# Side-chain requirements for a nanobody against a Rhizobium peptidoglycan hydrolase-like protein

Target sequence: MTLDESNQIIVNAFKNNKFGVSPTSTRGAVQNFSKKHGLEGAEFTEALASAIASGLIAPMADSALTIRNAGRAMLPAR

Starting nanobody (VHH): QVQLQESGGGLVQAGGSLRLSCAVSGSFSSLNLLGWYRQAPGKQREFVASINRGGSTKYRDSVKGRFTISRDNAKNTVYLQMNSLKPEDTAVYYCNAFRISGYNGADDRLYWGQGTQVTVSS

In silico complex, binder last:
Amino acid sequence: MTLDESNQIIVNAFKNNKFGVSPTSTRGAVQNFSKKHGLEGAEFTEALASAIASGLIAPMADSALTIRNAGRAMLPAR
Amino acid sequence: QVQLQESGGGLVQAGGSLRLSCAVSGSFSSLNLLGWYRQAPGKQREFVASINRGGSTKYRDSVKGRFTISRDNAKNTVYLQMNSLKPEDTAVYYCNAFRISGYNGADDRLYWGQGTQVTVSS
């Protein structure tokens, strides 16, 4: 799995079928979503780190993650 | 608490080589992923290379075959060997480290160094 593909999976975890994008999620929710799409273990860790370091998402208190504008741009408009 | 200190940057002619070092103080063994990013003036910071705890590596396509990331666990140091340098490799290079805190993510930490300038003249 390429880094671009795995970053897309991380960002896709913020999709909301009702409203398009959830502005926040949790590490656990992102991890569970990613596992369902074949991204787990060390590859998940690397993708999470890359998404944060590239500014697609940002960590917040209490294991929360927020999607940034660069990450929103990787999601389709609703 | 983890601190990262880069060194080894400088001015080099195209085709030349540099080796960057990143000294890690604090809990080196707790770091899941170590890596290098770079940022040129007016551009977004971009991924260069990473190495995980098991030694597996990833590279940006434009540096693959020219750059090598490695780690020395005895010295708590990460290296970036840069060969066949091109003017487009000119940037400030940042070491980073990611610690994952198990299940809940509350203590996940991304650490950055201060950066070291690499300038490649034609």
């Amino acid at each position: 799995m390429t880094l671009d593909e795995s970053n897309q999976i991380i960002v896709n975890a913020f999709k909301n079928n009702k409203f398009g994008v959830s502005p926040t999620s949790t590490r656990g929710a992102v991890q569970n979503f990613s596992k369902k799409h074949g991204l787990e273990g060390a590859e998940f860790t690397e993708a999470l780190a890359s998404a944060i370091a590239s500014g697609l998402i940002a960590p917040m208190a209490d294991s929360a993650l927020t999607i940034r504008n660069a990450g929103r741009a990787m999601l389709p408009a609703r | 608490q983890v601190q990262l200190q880069e060194s080894g940057g400088g001015l080099v002619q195209a085709g030349g080589s540099l080796r960057l070092s990143c000294a890690v103080s604090g809990s080196f063994s707790s770091l899941n992923l170590l890596g290098w990013y770079r940022q040129a003036p007016g551009k977004q910071r971009e991924f260069v290379a990473s190495i995980n705890r098991g030694g597996s590596t990833k590279y940006r396509d434009s540096v693959k075959g020219r750059f090598t990331i490695s780690r020395d666990n005895a010295k708590n140091t990460v290296y970036l060997q840069m060969n066949s340098l091109k003017p487009e490799d000119t940037a400030v290079y940042y070491c980073n480290a990611f610690r994952i805190s198990g299940y809940n993510g509350a203590d996940d930490r991304l650490y950055w160094g201060q950066g070291t300038q690499v300038t490649v003249s034609s």

The target is a Rhizobium peptidoglycan hydrolase-like protein with a peptidoglycan-binding domain, possibly represented here by a single domain. The site is mostly helical, combining nonpolar residues (Leu48, Ala49, Ile52, Ala53) with charged ones (Arg27, Glu46). All structures and effects on binding described here are computed, not measured.

Numbering is sequential along each chain and follows no antibody scheme. Each design mutates the parent sequence, the best nanobody up to that point. The starting nanobody cannot be placed reliably on the target.

## CDR2, CDR3 and position 33 of CDR1

Design 1, Lys58Glu in CDR2, is predicted to impair binding. The mutation reverses a positive charge, but neither version has a dependable pose, so no contact explains the loss.

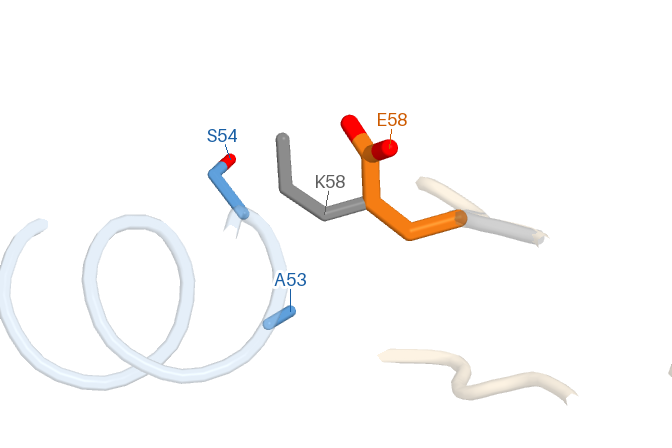
Lys58Glu, with the old side chain in gray, the new one in orange and target Ala53 and Ser54 in blue. Here and below, any dashes link polar atoms that lie close in one sampled model; the text follows the consensus of the predictions, so the two can differ.

Design 2 combines Phe98Ile and Asn104Tyr in CDR3 and scores below the parent sequence. One aromatic ring is removed and another added; the binding mode stays uncertain, and their effects cannot be separated.

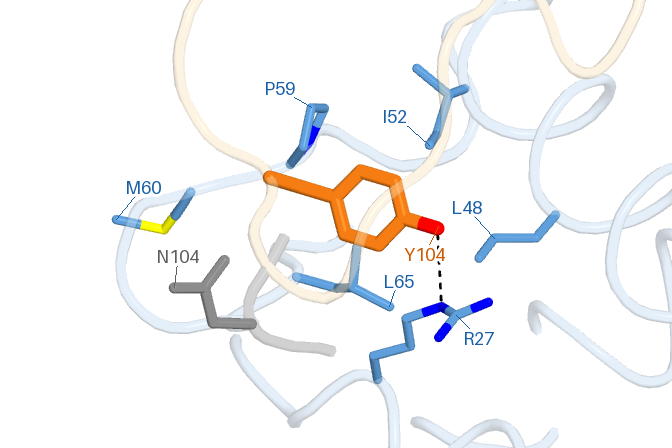
Asn104Tyr with target Arg27, Leu48, Ile52 and Pro59.

With Phe98Trp alone, design 3 is a poorer predicted binder. No reliable contacts emerge, although the result suggests that extra bulk is unwelcome at this CDR3 position.

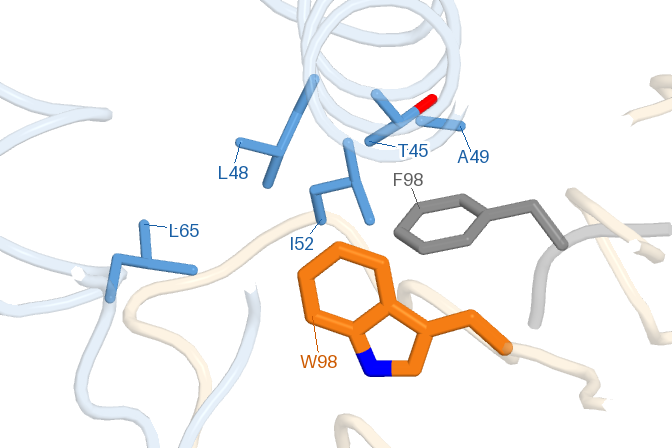
Phe98Trp with target Thr45, Leu48, Ala49 and Ile52.

Design 4 carries Ile100Pro and Asp108Lys, and predicted binding is weaker. Proline constrains the CDR3 backbone and lysine reverses a charge. Either could be costly, but the complex remains too uncertain to tell.

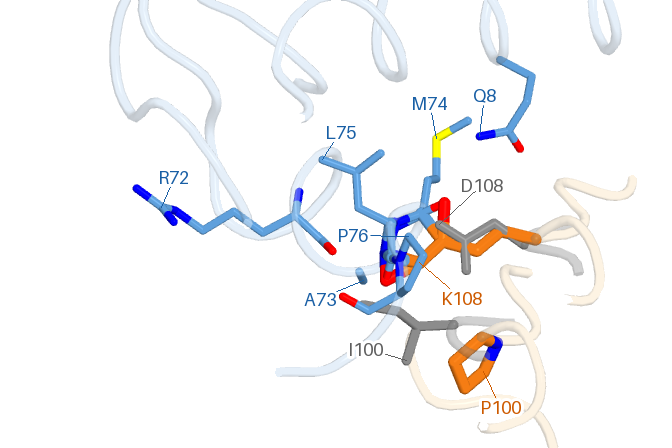
Ile100Pro and Asp108Lys with target Gln8, Arg72 and Met74.

Leu33His in CDR1 and Asn52His in CDR2 give design 5, which is predicted to bind worse. The two polar rings bring no settled orientation, leaving the cause open.

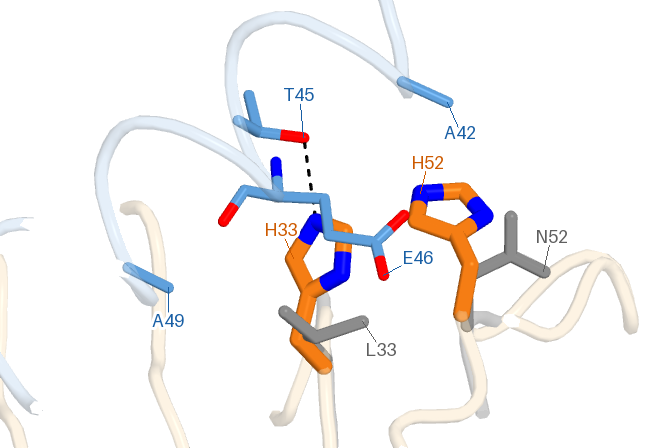
Leu33His and Asn52His with target Ala42, Thr45, Glu46 and Ala49.

Design 6, Asn52Tyr, scores below the parent sequence. A large ring may fit poorly in place of the small amide, though there are no trustworthy contacts to confirm this.

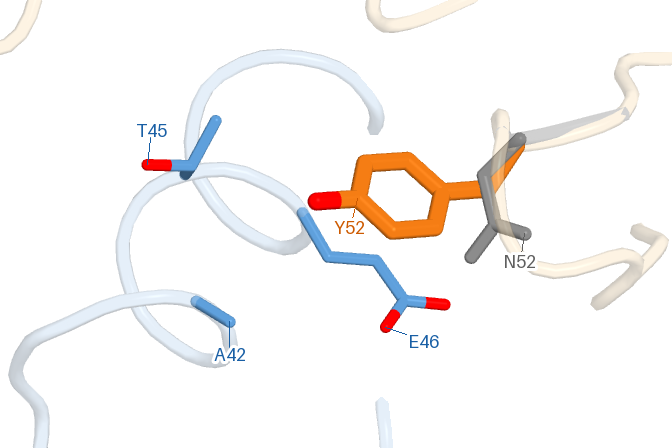
Asn52Tyr with target Ala42, Thr45 and Glu46.

In design 7, Lys58Leu is predicted to impair binding. The pose is again unresolved, but losses with both an acidic and a nonpolar replacement suggest that positive charge is useful here.

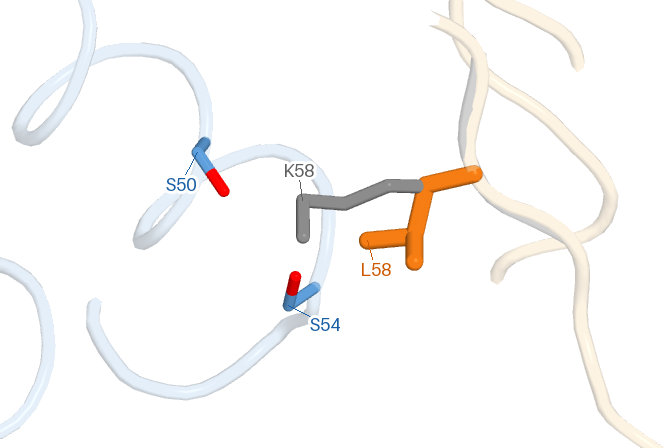
Lys58Leu with target Ser50 and Ser54.

## The two ends of CDR3

Design 8 pairs Phe98Met with Leu110Ala and scores about level with the parent sequence. The nanobody now adopts a defined pose, with its flexible Met98 against target Ala49 and Ile52, while its Ala110 makes no lasting contact. The starting nanobody remains the parent sequence.

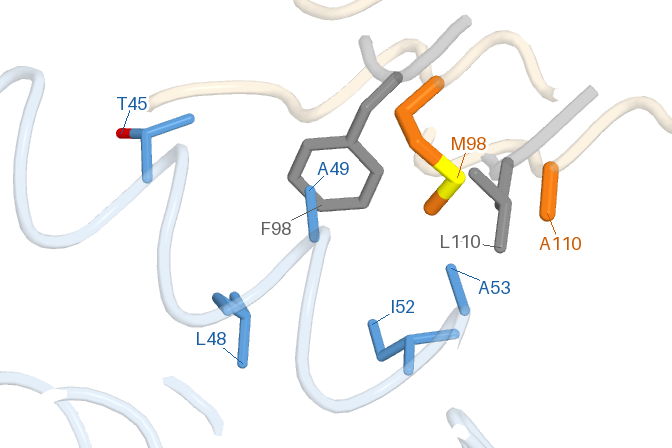
Phe98Met and Leu110Ala with target Ala49, Ile52 and Ala53.

Design 9, Phe98Ala, is predicted to bind better and becomes the parent sequence. In the resulting pose, Ala98 only grazes target Ala49, while nanobody Leu110 rests on target Ile52 and Ala53. Since alanine contributes so little contact, the gain probably comes from removing a ring that obstructs the approach to the helix.

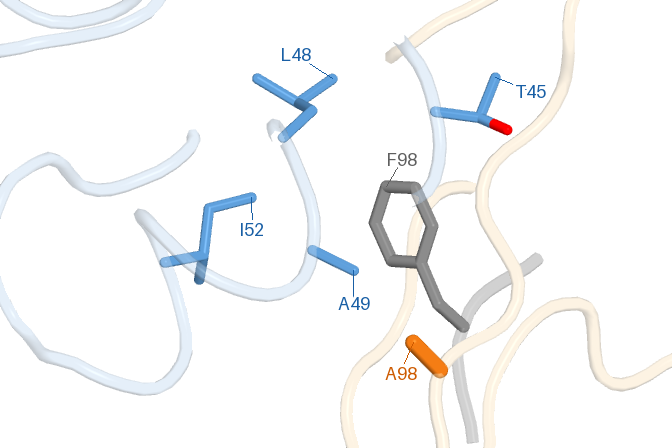
Phe98Ala with target Thr45, Leu48, Ala49 and Ile52.

Ala98Trp and Leu110Trp together make design 10 a far poorer predicted binder. The defined pose disappears, along with the contacts to target Ala49, Ile52 and Ala53. Crowding at position 98 would agree with design 3, but Trp110 may also contribute.

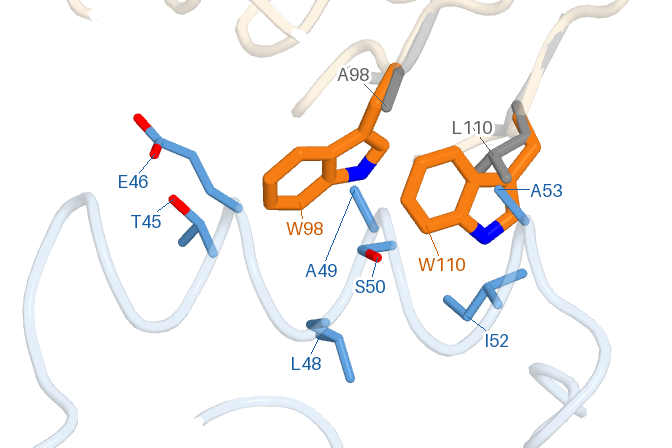
Ala98Trp and Leu110Trp with target Leu48, Ala49, Ile52 and Ala53.

## Around target Glu46 and Ala49

Design 11, Lys58Arg, leaves predicted binding essentially unchanged. Lysine lightly brushes target Met1, Leu3 and Glu46, whereas arginine lies against Leu3 and forms a salt bridge with Glu46. Either cation appears acceptable, but the closer contacts bring no clear benefit and lysine stays.

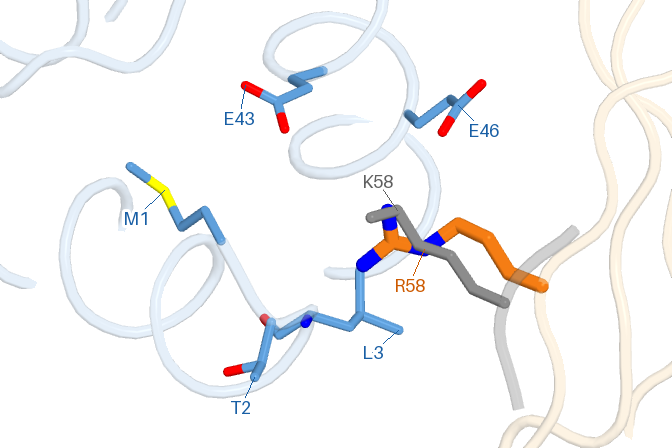
Lys58Arg with target Met1, Leu3 and Glu46.

Design 12 introduces Leu33Thr and Ala98Ser and scores far below the parent sequence. Nanobody Leu33 otherwise leans on target Glu46, with Ala98 next to target Ala49; the mutant has no reliable placement. Burying hydroxyl groups without partners could be the cost, though neither mutation is tested alone.

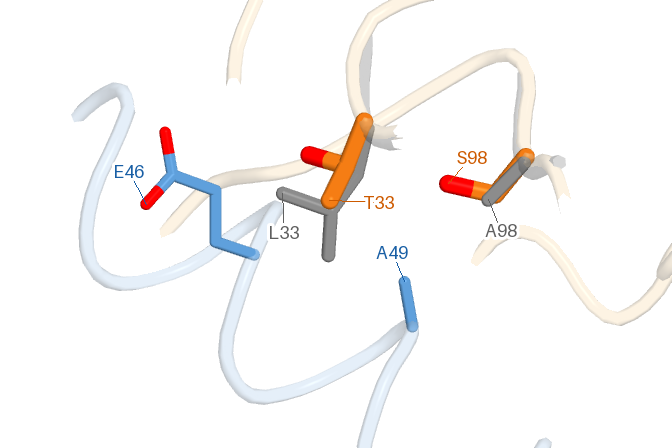
Leu33Thr and Ala98Ser with target Glu46 and Ala49.

With Asn52Phe, in design 13, predicted binding is much weaker. The asparagine sits against target Glu46 and hydrogen-bonds to it, and the pose is lost on its replacement. Phenylalanine is larger and cannot donate that bond, which suggests a need for a compact donor.

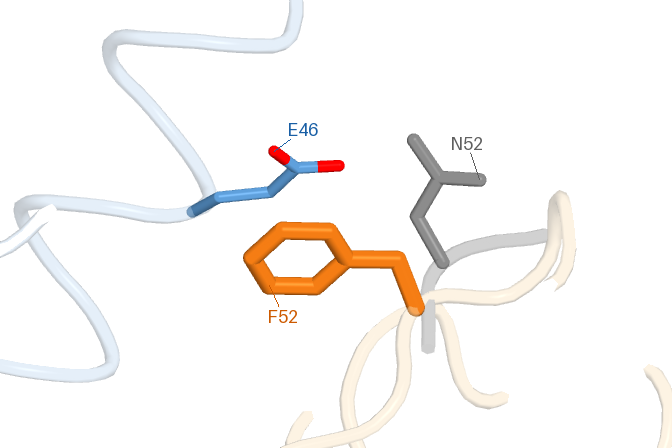
Asn52Phe with target Glu46.

Design 14, carrying Ala98Glu and Ala106Asn in CDR3, is predicted to bind far worse. The two alanines make glancing contact with target Ala49 and Ser63, respectively, and the mutant no longer docks convincingly. A carboxylate beside a nonpolar helix face is plausibly unfavorable, but Asn106 may share responsibility.

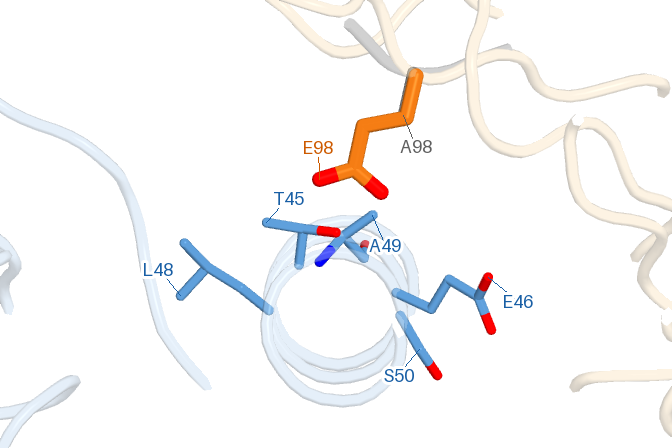
Ala98Glu with target Thr45, Glu46 and Ala49.

## From target Glu46 to Pro59 and Ser63

Design 15 combines Ser56Arg in CDR2 with Ser101Pro in CDR3 and scores above the parent sequence, so both are carried forward. Arg56 forms a salt bridge with target Glu46, where serine has no persistent contact. Pro101 gives up a backbone hydrogen bond to target Arg27 and makes no steady contact itself. The gain could reflect the new charge pair, a stiffer loop or both.

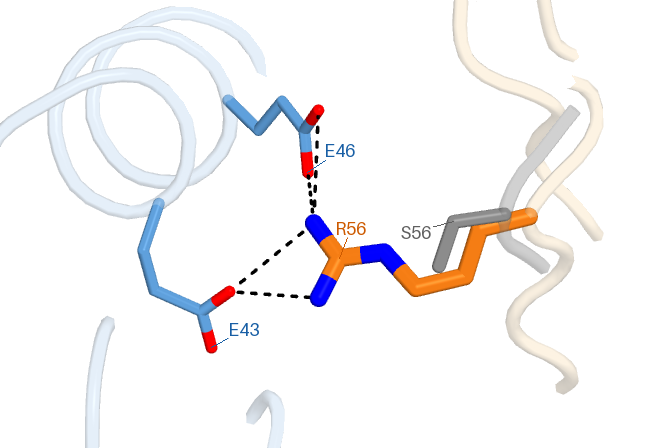
Ser56Arg with target Glu43 and Glu46.

Arg56Thr and Leu110Phe, in design 16, are together predicted to improve binding, and both enter the parent sequence. Thr56 loses the salt bridge and has no regular target partner, so that charge pair is dispensable in this combination. At position 110, packing shifts from target Ile52 and Ala53 to Ile52 and Pro59, and nanobody Leu33 gains contact with target Ala49. An aromatic ring against proline is a plausible source of the improvement, although its effect is not isolated.

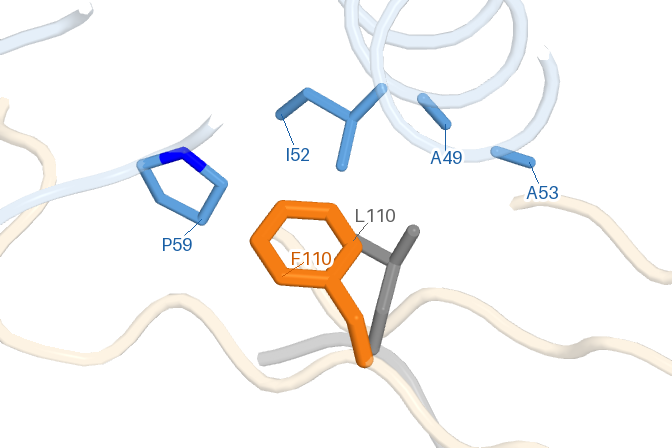
Leu110Phe with target Ile52, Ala53 and Pro59.

Design 17, Leu33Val in CDR1, is a better predicted binder and becomes the parent sequence. Valine keeps leucine's contacts with target Glu46 and Ala49, and nanobody Lys58 gains a salt bridge with Glu46. The shorter side chain may let CDR2 settle closer while preserving a nonpolar surface, which histidine and threonine would not.

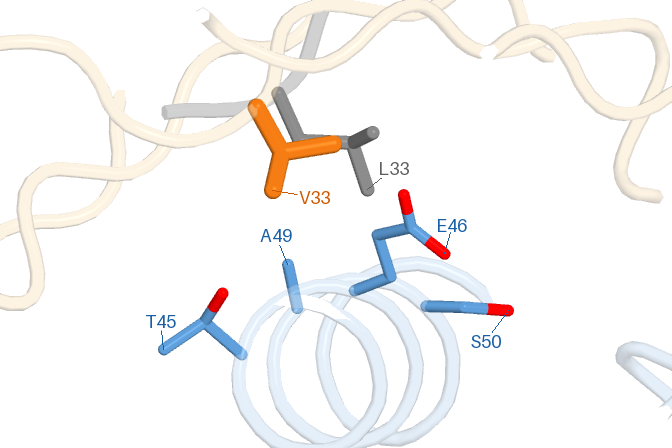
Leu33Val with target Thr45, Glu46, Ala49 and Ser50.

Design 18 introduces Asn52Asp in CDR2 and Ala106Leu in CDR3, and predicted binding is far weaker. In the parent sequence, Asn52 hydrogen-bonds to target Glu46 and the Ala106 backbone to target Ser63; the mutant has no dependable pose. Aspartate probably repels Glu46, and leucine may crowd the loop, but their shares are unknown.

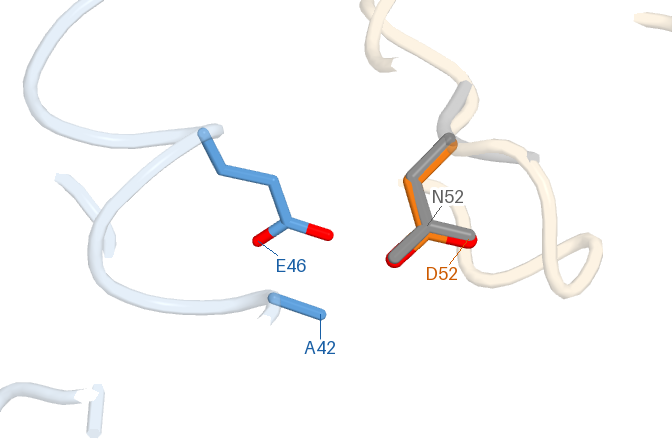
Asn52Asp with target Ala42 and Glu46.

## The whole interface

The best overall is design 17, which is predicted to bind far better than the starting nanobody. It carries Leu33Val, Ser56Thr, Phe98Ala, Ser101Pro and Leu110Phe.

Final sequence: QVQLQESGGGLVQAGGSLRLSCAVSGSFSSLNVLGWYRQAPGKQREFVASINRGGTTKYRDSVKGRFTISRDNAKNTVYLQMNSLKPEDTAVYYCNAARIPGYNGADDRFYWGQGTQVTVSS

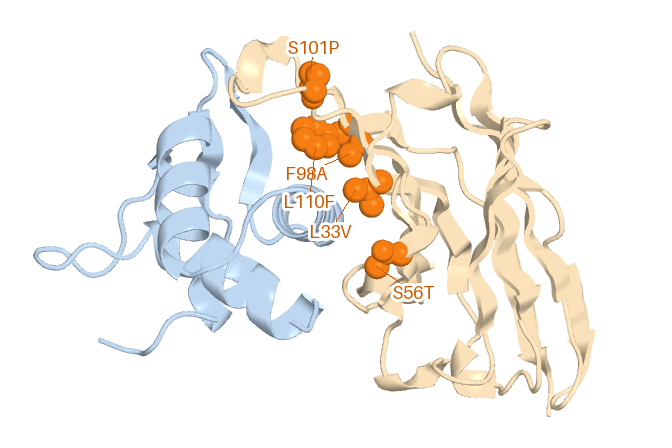
The final complex, with the target in pale blue, the nanobody in pale orange and side chains that differ from the start as orange spheres.

The predictions favor a binder that covers the target's nonpolar surface with aliphatic and aromatic side chains. Nanobody Val33 meets target Glu46 and Ala49, Ile100 meets target Thr45 and Leu48, and Phe110 meets target Ile52 and Pro59. From the framework, Tyr37 and Trp112 cover target Ala53, and Phe47 covers target Leu3.

They also favor polar partners for two charged target residues. Target Glu46 pairs with a compact, neutral hydrogen-bond donor at nanobody position 52 and a cation at 58. Target Arg27 forms a salt bridge with nanobody Asp108 and backbone hydrogen bonds with Gly102 and Tyr103. That tyrosine also lies against target Gln31 and hydrogen-bonds to target Asn32, while the nanobody's Ala106 backbone engages target Ser63. These CDR3 roles rest mainly on the modelled structure, as none is probed by a single mutation.

At nanobody position 98, the predictions favor a small, nonpolar residue that leaves room for the helix. They argue against aromatic rings at 52 or 98 and against removing the positive charge at 58. With less certainty, because the evidence comes from paired mutations, they also disfavor polar side chains at 33 and 98, an acid at 52 and larger residues at 106.